Side-chain swaps in a minibinder against a Thermoprotei DNA-binding protein

The target was a DNA-binding protein from Thermoprotei, or possibly one domain of it.

Target sequence: MVSRVNRANVLYRSYDEVKALVVLTIISFIRKTKGSAITFTAKKIAVSAGLPAQPVILTLVKDVLENLSKEGLIDVYSRTSHGVKYMITKSSALWLIAKGEKKKPLRSSYLETIIPMITKRKSILK

Starting minibinder: SSEEEEERRRRRRRREEIESLKEILEGAGIREIKHLLRIFKKALRNVDPKDKYFRDLFKEIIRIAREYLRRKIREERRRRRQ

A model of the two together, with the target as the first chain:
């Protein structure tokens, strides 16, 4: 477990840090799957990202996922009283980028501010 | 005493949650804190009415975030006068 807590906990727990970790985790899920779709919850993302599965962090993770859905990068698969399940498929620009199948840069105003952070963290995360 | 131990663990988790929040707020600008407040207020509205712990937690989170926001605004006003 490579924990962000051990390196610079205070400085790397901003909203943009959470956003970057969520996106990197989704990319990781896509790269590991042989299927054409994956589903996940805010809790699954937080745990896989190494983030505490505690109310404040889960609230931030959920906000990131909702914004990705608003931009068409992921879909809401279901909304129940027990939570929201999200889905990403091969039709998503994020999926194509994760598989190395998209030549054009991702055009997303929501993600633009974290592009450098994602690039730097990818090399740190191994 | 198992109830007492669980209550003590709950208080520790809440304290840890609040300290994590303060670290995020300390590094945040005014615009980010306003954004966080909108997120936390929405979360409070959606808390299960039976979940007193989460309701009280998000009320406290919002109070702290407002305190940080007021401080950051004061600091920004002082900086501009210099």
């Amino acid at each position: 477990m490579v924990s962000r807590v051990n390196r610079a906990n205070v400085l790397y727990r901003s909203y943009d840090e959470v956003k970057a970790l969520v996106v990197l985790t989704i990319i990781s899920f896509i790269r590991k799957t042989k299927g054409s779709a994956i589903t996940f919850t805010a809790k699954k993302i937080a745990v896989s990202a190494g983030l505490p599965a505690q109310p404040v962090i889960l609230t931030l993770v959920k906000d990131v996922l909702e914004n990705l859905s608003k931009e068409g990068l992921i879909d809401v698969y279901s909304r129940t009283s027990h939570g929201v399940k999200y889905m990403i498929t091969k039709s998503s620009a994020l999926w194509l980028i994760a598989k190395g199948e998209k030549k054009k840069p991702l055009r997303s105003s929501y993600l633009e501010t974290i592009i450098p952070m994602i690039t730097k963290r990818k090399s740190i995360l191994k | 005493s198992s109830e007492e131990e669980e209550e003590r663990r709950r208080r520790r988790r809440r304290r840890e949650e609040i300290e994590s929040l303060k670290e995020i707020l300390e590094g945040a600008g005014i615009r980010e804190i306003k954004h966080l407040l909108r997120i936390f207020k929405k979360a409070l509205r959606n808390v299960d009415p039976k979940d007193k712990y989460f309701r009280d937690l998000f009320k406290e989170i919002i109070r702290i975030a407002r305190e940080y926001l007021r401080r950051k605004i004061r600091e920004e006003r002082r900086r501009r006068r210099q």

All structures and binding outcomes described here were computed, and none was measured experimentally.

The first round swapped the binder's glutamate 32 to valine and leucine 36 to valine, and the complex was predicted to form far less readily. Both lay in helix 2, where Glu32 had hydrogen bonded to the backbone of target Tyr15 and Leu36 had grazed target Tyr15 and Leu60. Valine's side chain cannot make that bond. No reliable placement emerged, and the starting sequence remained the working design.

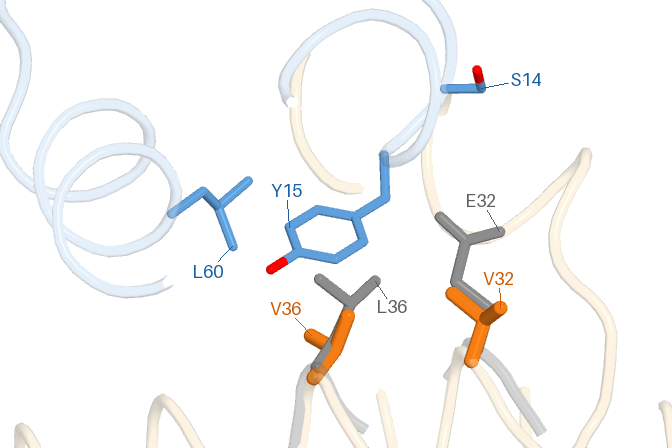
Glutamate 32 and leucine 36 to valine near target Ser14, Tyr15 and Leu60, with old side chains gray, new ones orange and target residues blue. The close-ups each come from a single predicted structure, whose polar contacts are dashed; the text goes by what most predictions agree on, which may be fewer bonds.

Swapping glutamate 17 to glycine and glutamate 23 to lysine, both in helix 1, appeared detrimental to predicted binding. Glu17 had rested against target Gln54, Pro55 and Val56, whereas glycine, lacking a side chain, only skimmed Gln54 and Val56. Lys23 also lost a faint contact with target Asn9 and Val10.

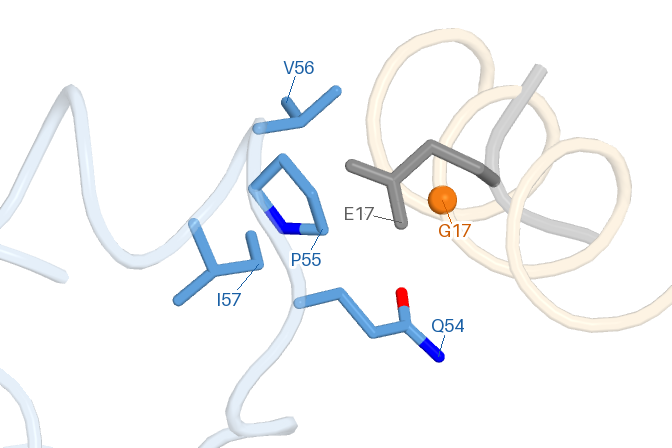
Glutamate 17 to glycine beside target Gln54, Pro55 and Val56.

For isoleucine 24 to tryptophan, the model returned severely impaired binding. Ile24, in helix 1, had lain against target Arg13. The variant could not be placed with confidence, perhaps because the indole ring was too bulky for the space.

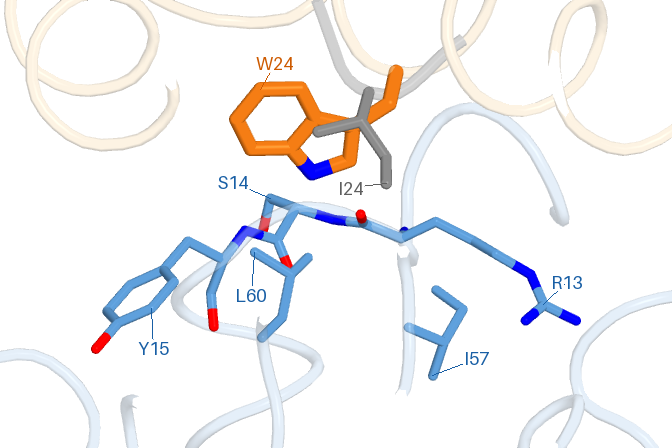
Isoleucine 24 to tryptophan, overlaid on the earlier pose, near target Arg13, Ser14 and Tyr15.

With glutamate 32 to tyrosine and phenylalanine 58 to histidine, predicted affinity went down. Tyr32 traded the bond to target Tyr15 for one to the backbone of Leu11 and lay along Tyr12, Arg13 and Ser14. In helix 3, Phe58 had covered target Pro55 and Thr59, but the more polar histidine scarcely reached Thr59. Binder Leu21 gained target Val56 while binder Phe40 lost Leu60, suggesting a shifted interface.

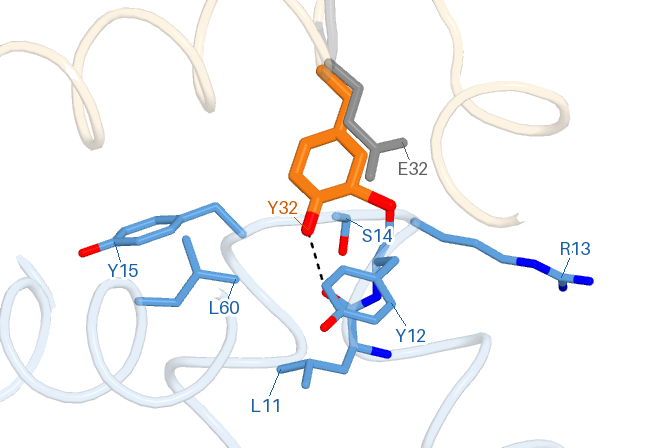
Glutamate 32 to tyrosine, with the old binder overlaid on the new pose, near target Leu11 to Tyr15.

After glutamate 23 to glutamine and glutamate 32 to aspartate, binding was expected to fall below that of the working design. Gln23 merely exchanged light contact with target Asn9 and Val10 for light contact with Arg13. Asp32 kept the charge but held no lasting contact, probably being too short to reach the backbone of target Tyr15.

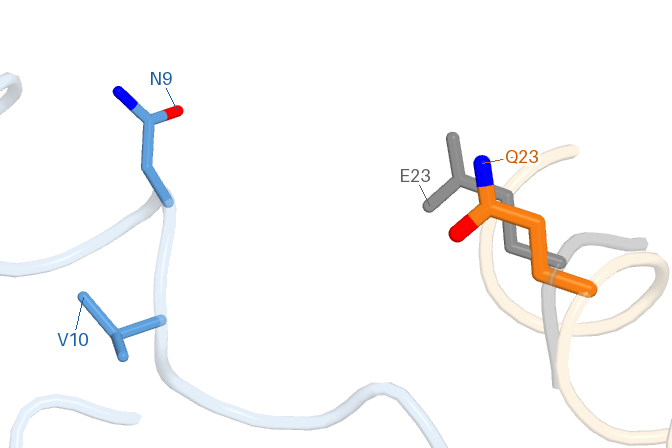
Glutamate 23 to glutamine beside target Asn9 and Val10.

Given isoleucine 24 to aspartate, the model expected greatly diminished binding. A carboxylate might seem a natural partner for target Arg13, yet no dependable pose resulted. Together with the tryptophan result, this implied that the position needed a nonpolar side chain of moderate size.

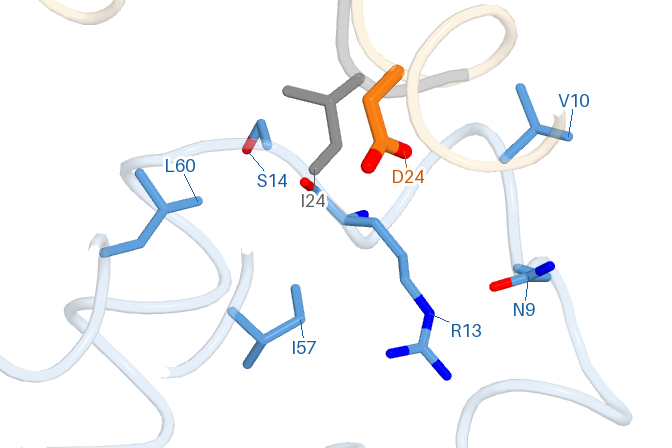
Isoleucine 24 to aspartate, overlaid on the earlier pose, near target Arg13, Ile57 and Leu60.

With glutamate 32 to leucine and phenylalanine 58 to tyrosine, the complex was predicted to form much less readily. Leucine removed the group that bonded to target Tyr15, and tyrosine added a hydroxyl to a ring that had sat on target Pro55 and Thr59. Either could have left the binder without a settled position.

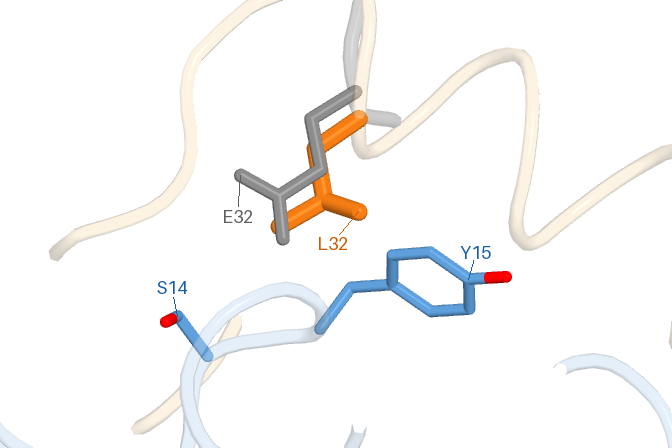
Glutamate 32 to leucine, overlaid on the earlier pose, near target Ser14 and Tyr15.

Glycine 27 to asparagine appeared beneficial to predicted binding. Gly27, in helix 1, had made no steady contact, whereas asparagine leaned on target Arg13 and hydrogen bonded to its backbone. Loops often leave backbone groups free, and a short amide is well suited to pairing with them. This variant became the working design.

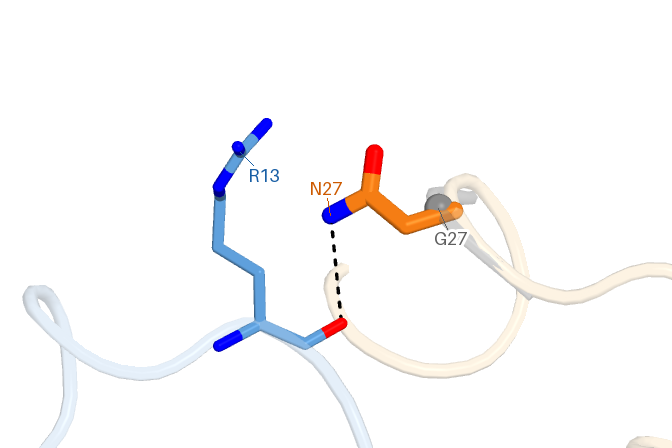
Glycine 27 to asparagine beside target Arg13.

The model reported essentially unaltered binding for serine 20 to tyrosine. In helix 1, a hydrogen bond to target Asn9 gave way to ring packing against Tyr12 and Ile57. Binder Glu17 and His35 gained bonds to the target's Ile57 backbone and Asp63, respectively. However, binder Glu32 lost its bond and approached the like charge of target Asp16, and binder Ile39 and Phe58 shed some packing. Gains and losses apparently cancelled, and the swap was not kept.

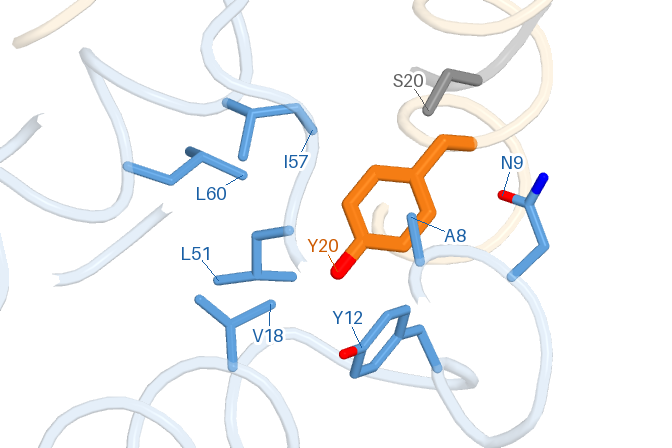
Serine 20 to tyrosine near target Asn9, Tyr12 and Ile57.

Predicted affinity dropped sharply for phenylalanine 40 to methionine. From helix 2, Phe40 had spanned target Val56, Thr59 and Leu60. Methionine is also hydrophobic, but gave no trustworthy pose, suggesting that this helical surface needed the breadth and rigidity of the ring.

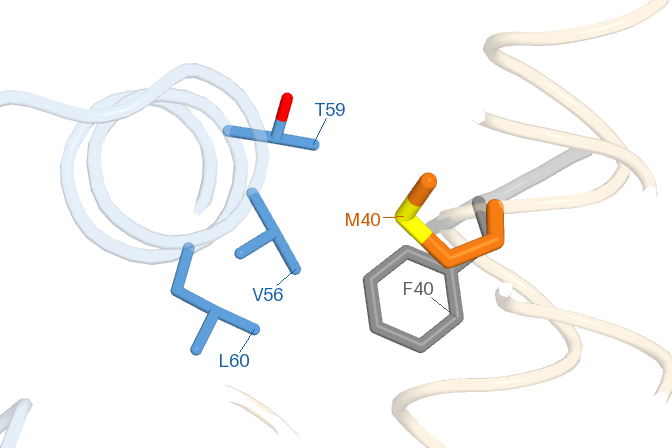
Phenylalanine 40 to methionine facing target Val56, Thr59 and Leu60.

Once glutamate 17 to phenylalanine and alanine 43 to tyrosine were introduced, binding was expected to decrease steeply relative to the working design. Glu17 had already fitted against target Gln54 to Val56, and Ala43, in helix 2, had just brushed Thr59. Either ring may have crowded the interface, but without a credible pose the cause stayed uncertain.

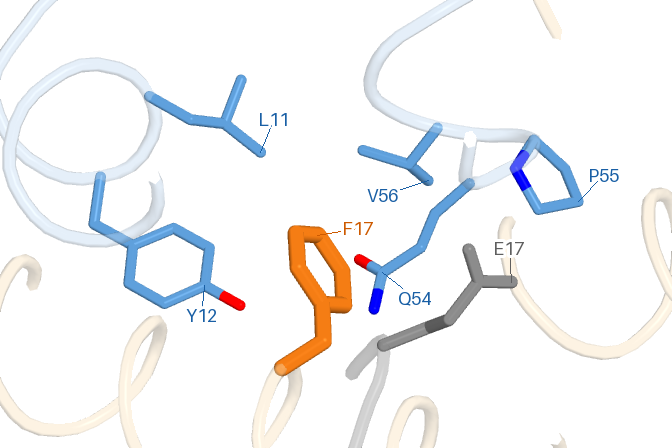
Glutamate 17 to phenylalanine near target Gln54, Pro55 and Val56.

Given asparagine 27 to serine and isoleucine 61 to methionine, the model expected much weaker binding and found no convincing placement. Serine may have been too short to keep the bond to the backbone of target Arg13, while flexible methionine replaced a branched helix 3 residue that had rested on target Val56. Their effects could not be separated.

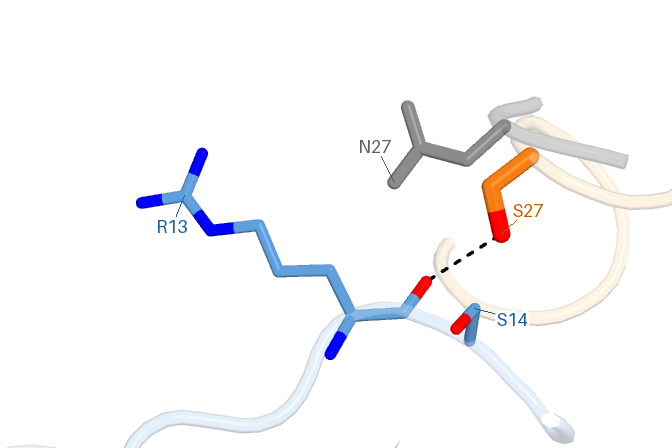
Asparagine 27 to serine beside target Arg13 and Ser14.

When the binder's arginine 13 was swapped to glutamine and serine 20 to lysine, the complex was predicted to form more readily. In place of serine's bond to target Asn9, the long lysine lay against Tyr12 and bonded to its backbone. Gln13 grazed target Gln54, where the arginine had held no contact. Binder Glu17 gained a bond to the backbone of target Ile57 and binder Leu36 settled on Tyr15, although binder Glu32 drew near the like-charged target Asp16. Lysine seemed the likelier contributor, but was not tested alone, and both swaps entered the working design.

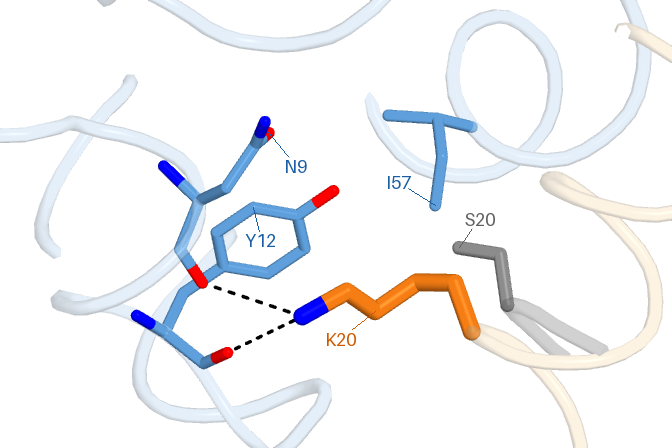
Serine 20 to lysine near target Asn9, Tyr12 and Ile57.

Phenylalanine 40 to glutamine, together with leucine 57 to aspartate, appeared highly detrimental to predicted binding. Phe40 had covered target Val56 and Leu60, and binder Leu57, in helix 3, had covered Pro55 and Val56. The binder no longer docked convincingly, plausibly because polar groups are costly to bury against such a nonpolar patch.

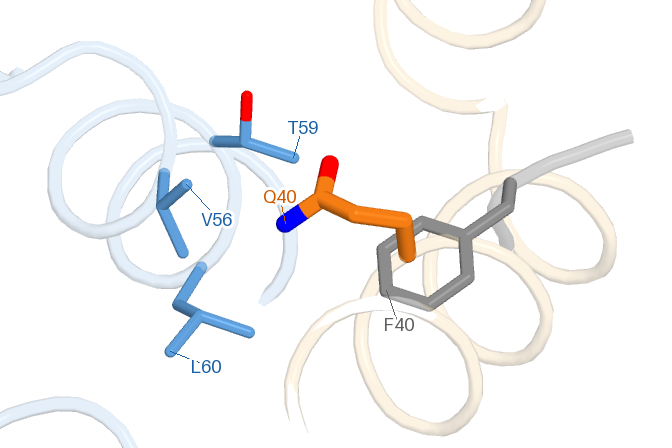
Phenylalanine 40 to glutamine facing target Val56, Thr59 and Leu60.

For glutamate 32 to glutamine with arginine 79 to alanine, the model indicated improved binding. Glu32 had bonded to the backbone of target Tyr15 but sat close to acidic Asp16. Neutral glutamine, of similar length, lay against Tyr15 and hydrogen bonded to Asp16, presumably turning repulsion into attraction. Binder Ile24 gained contact with Tyr15, while binder His35 and Ile39 left it, His35 bonding to target Asp63 and Ile39 meeting Thr59. Position 79, in helix 3, held no steady contact either way, though an indirect effect could not be excluded. Both swaps were carried forward.

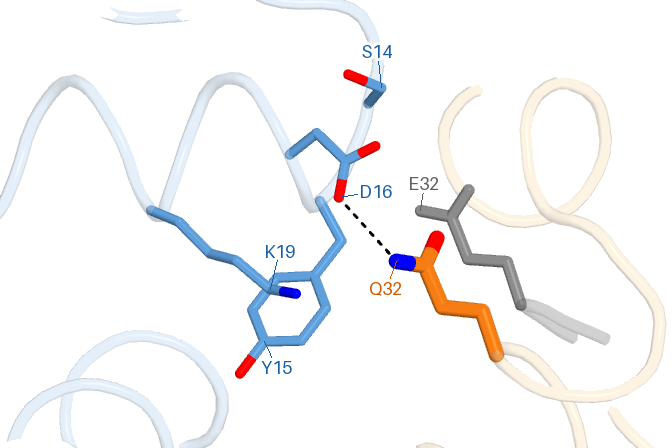
Glutamate 32 to glutamine near target Tyr15, Asp16 and Lys19.

Predicted affinity stayed about the same for isoleucine 61 to alanine. The smaller residue nearly lost touch with target Val56, but binder Phe58 now reached that valine and binder Glu17 bonded to the backbone of target Ile57, which may have compensated. The working design retained Ile61.

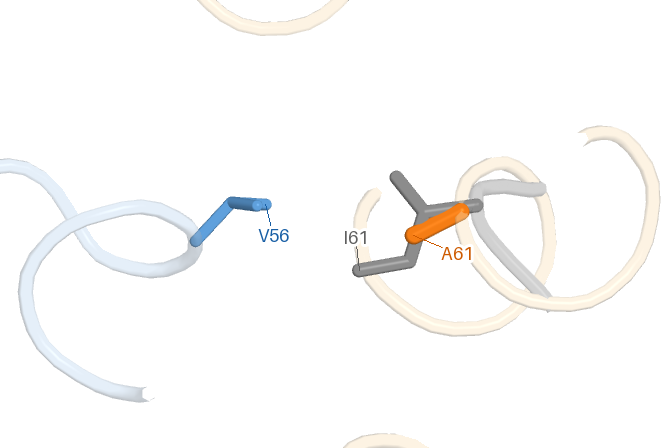
Isoleucine 61 to alanine beside target Val56.

With isoleucine 24 to valine and phenylalanine 40 to leucine, binding was expected to fall far below that of the working design. Ile24 had by then been resting on target Ser14 and Tyr15, and Phe40 on Val56, Thr59 and Leu60. Both swaps preserved hydrophobicity but removed volume, and no stable placement was found.

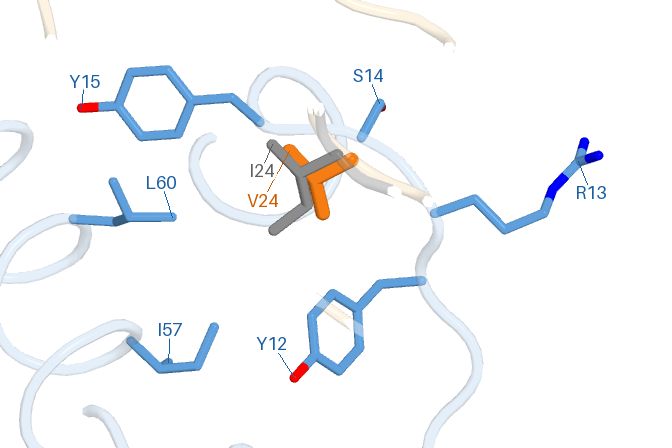
Isoleucine 24 to valine, overlaid on the earlier pose, near target Tyr12 to Tyr15.

Given isoleucine 24 to valine and alanine 43 to glycine, the model expected diminished binding. Val24 still met target Ser14 and Tyr15 and added Tyr12, so its contacts did not explain the decline. Gly43 lost a faint touch on target Thr59 and may have loosened helix 2. Since a pose survived with Val24 here, Leu40 seemed the likelier cause of the preceding round's larger drop.

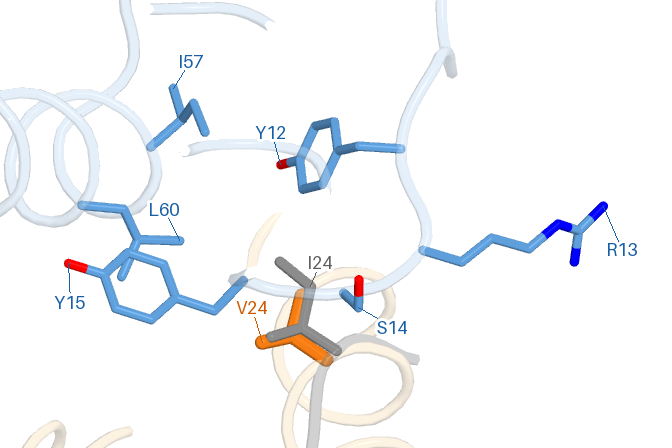
Isoleucine 24 to valine near target Tyr12, Ser14 and Tyr15.

After glutamate 17 to leucine and leucine 57 to tyrosine, the complex was predicted to form far less readily. Glu17 had lain on target Gln54 and Val56 and bonded to the Val56 backbone, whereas leucine touched Pro52 and Gln54 and could offer no such bond. At binder position 57, contact moved from target Pro55 to Val56. Either loss may have mattered.

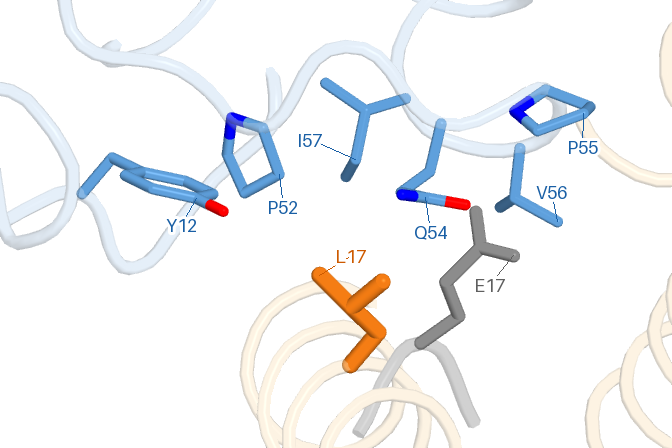
Glutamate 17 to leucine near target Pro52, Gln54 and Val56.

The best design overall was that of the fifteenth round, combining arginine 13 to glutamine, serine 20 to lysine, glycine 27 to asparagine, glutamate 32 to glutamine and arginine 79 to alanine. Its interface was modelled with confidence, and its predicted binding far exceeded that of the starting design.

Final minibinder: SSEEEEERRRRRQRREEIEKLKEILENAGIRQIKHLLRIFKKALRNVDPKDKYFRDLFKEIIRIAREYLRRKIREERRARRQ

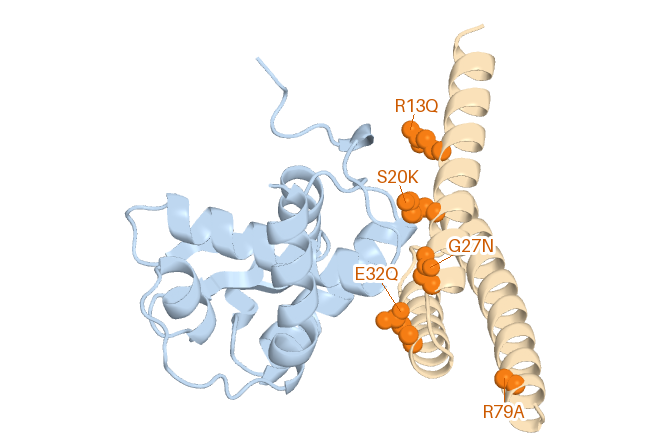
The whole final complex, with the target pale blue, the binder pale orange and side chains differing from the start as orange spheres.

Taken together, the predictions favored nonpolar cover over the target's Pro55, Val56, Thr59 and Leu60, supplied by binder Phe40 with Leu21, Ile39, Phe54, Leu57 and Phe58, while position 61 tolerated a smaller residue. Along target Tyr12 to Asp16, they favored a medium aliphatic residue at binder position 24, flanked by hydrogen-bonding side chains: lysine at 20 and asparagine at 27 for the loop backbone, and neutral glutamine at 32 for Asp16. Binder Glu17 and His35 added bonds to the target's Val56 backbone and Asp63. The predictions weighed against replacing Phe40 and against a bulky or acidic residue at 24. Less certainly, since the evidence came from paired swaps, they also disfavored removing the polar side chain at 17, putting an acidic or hydrophobic residue at 32, and adding polar groups over the nonpolar patch.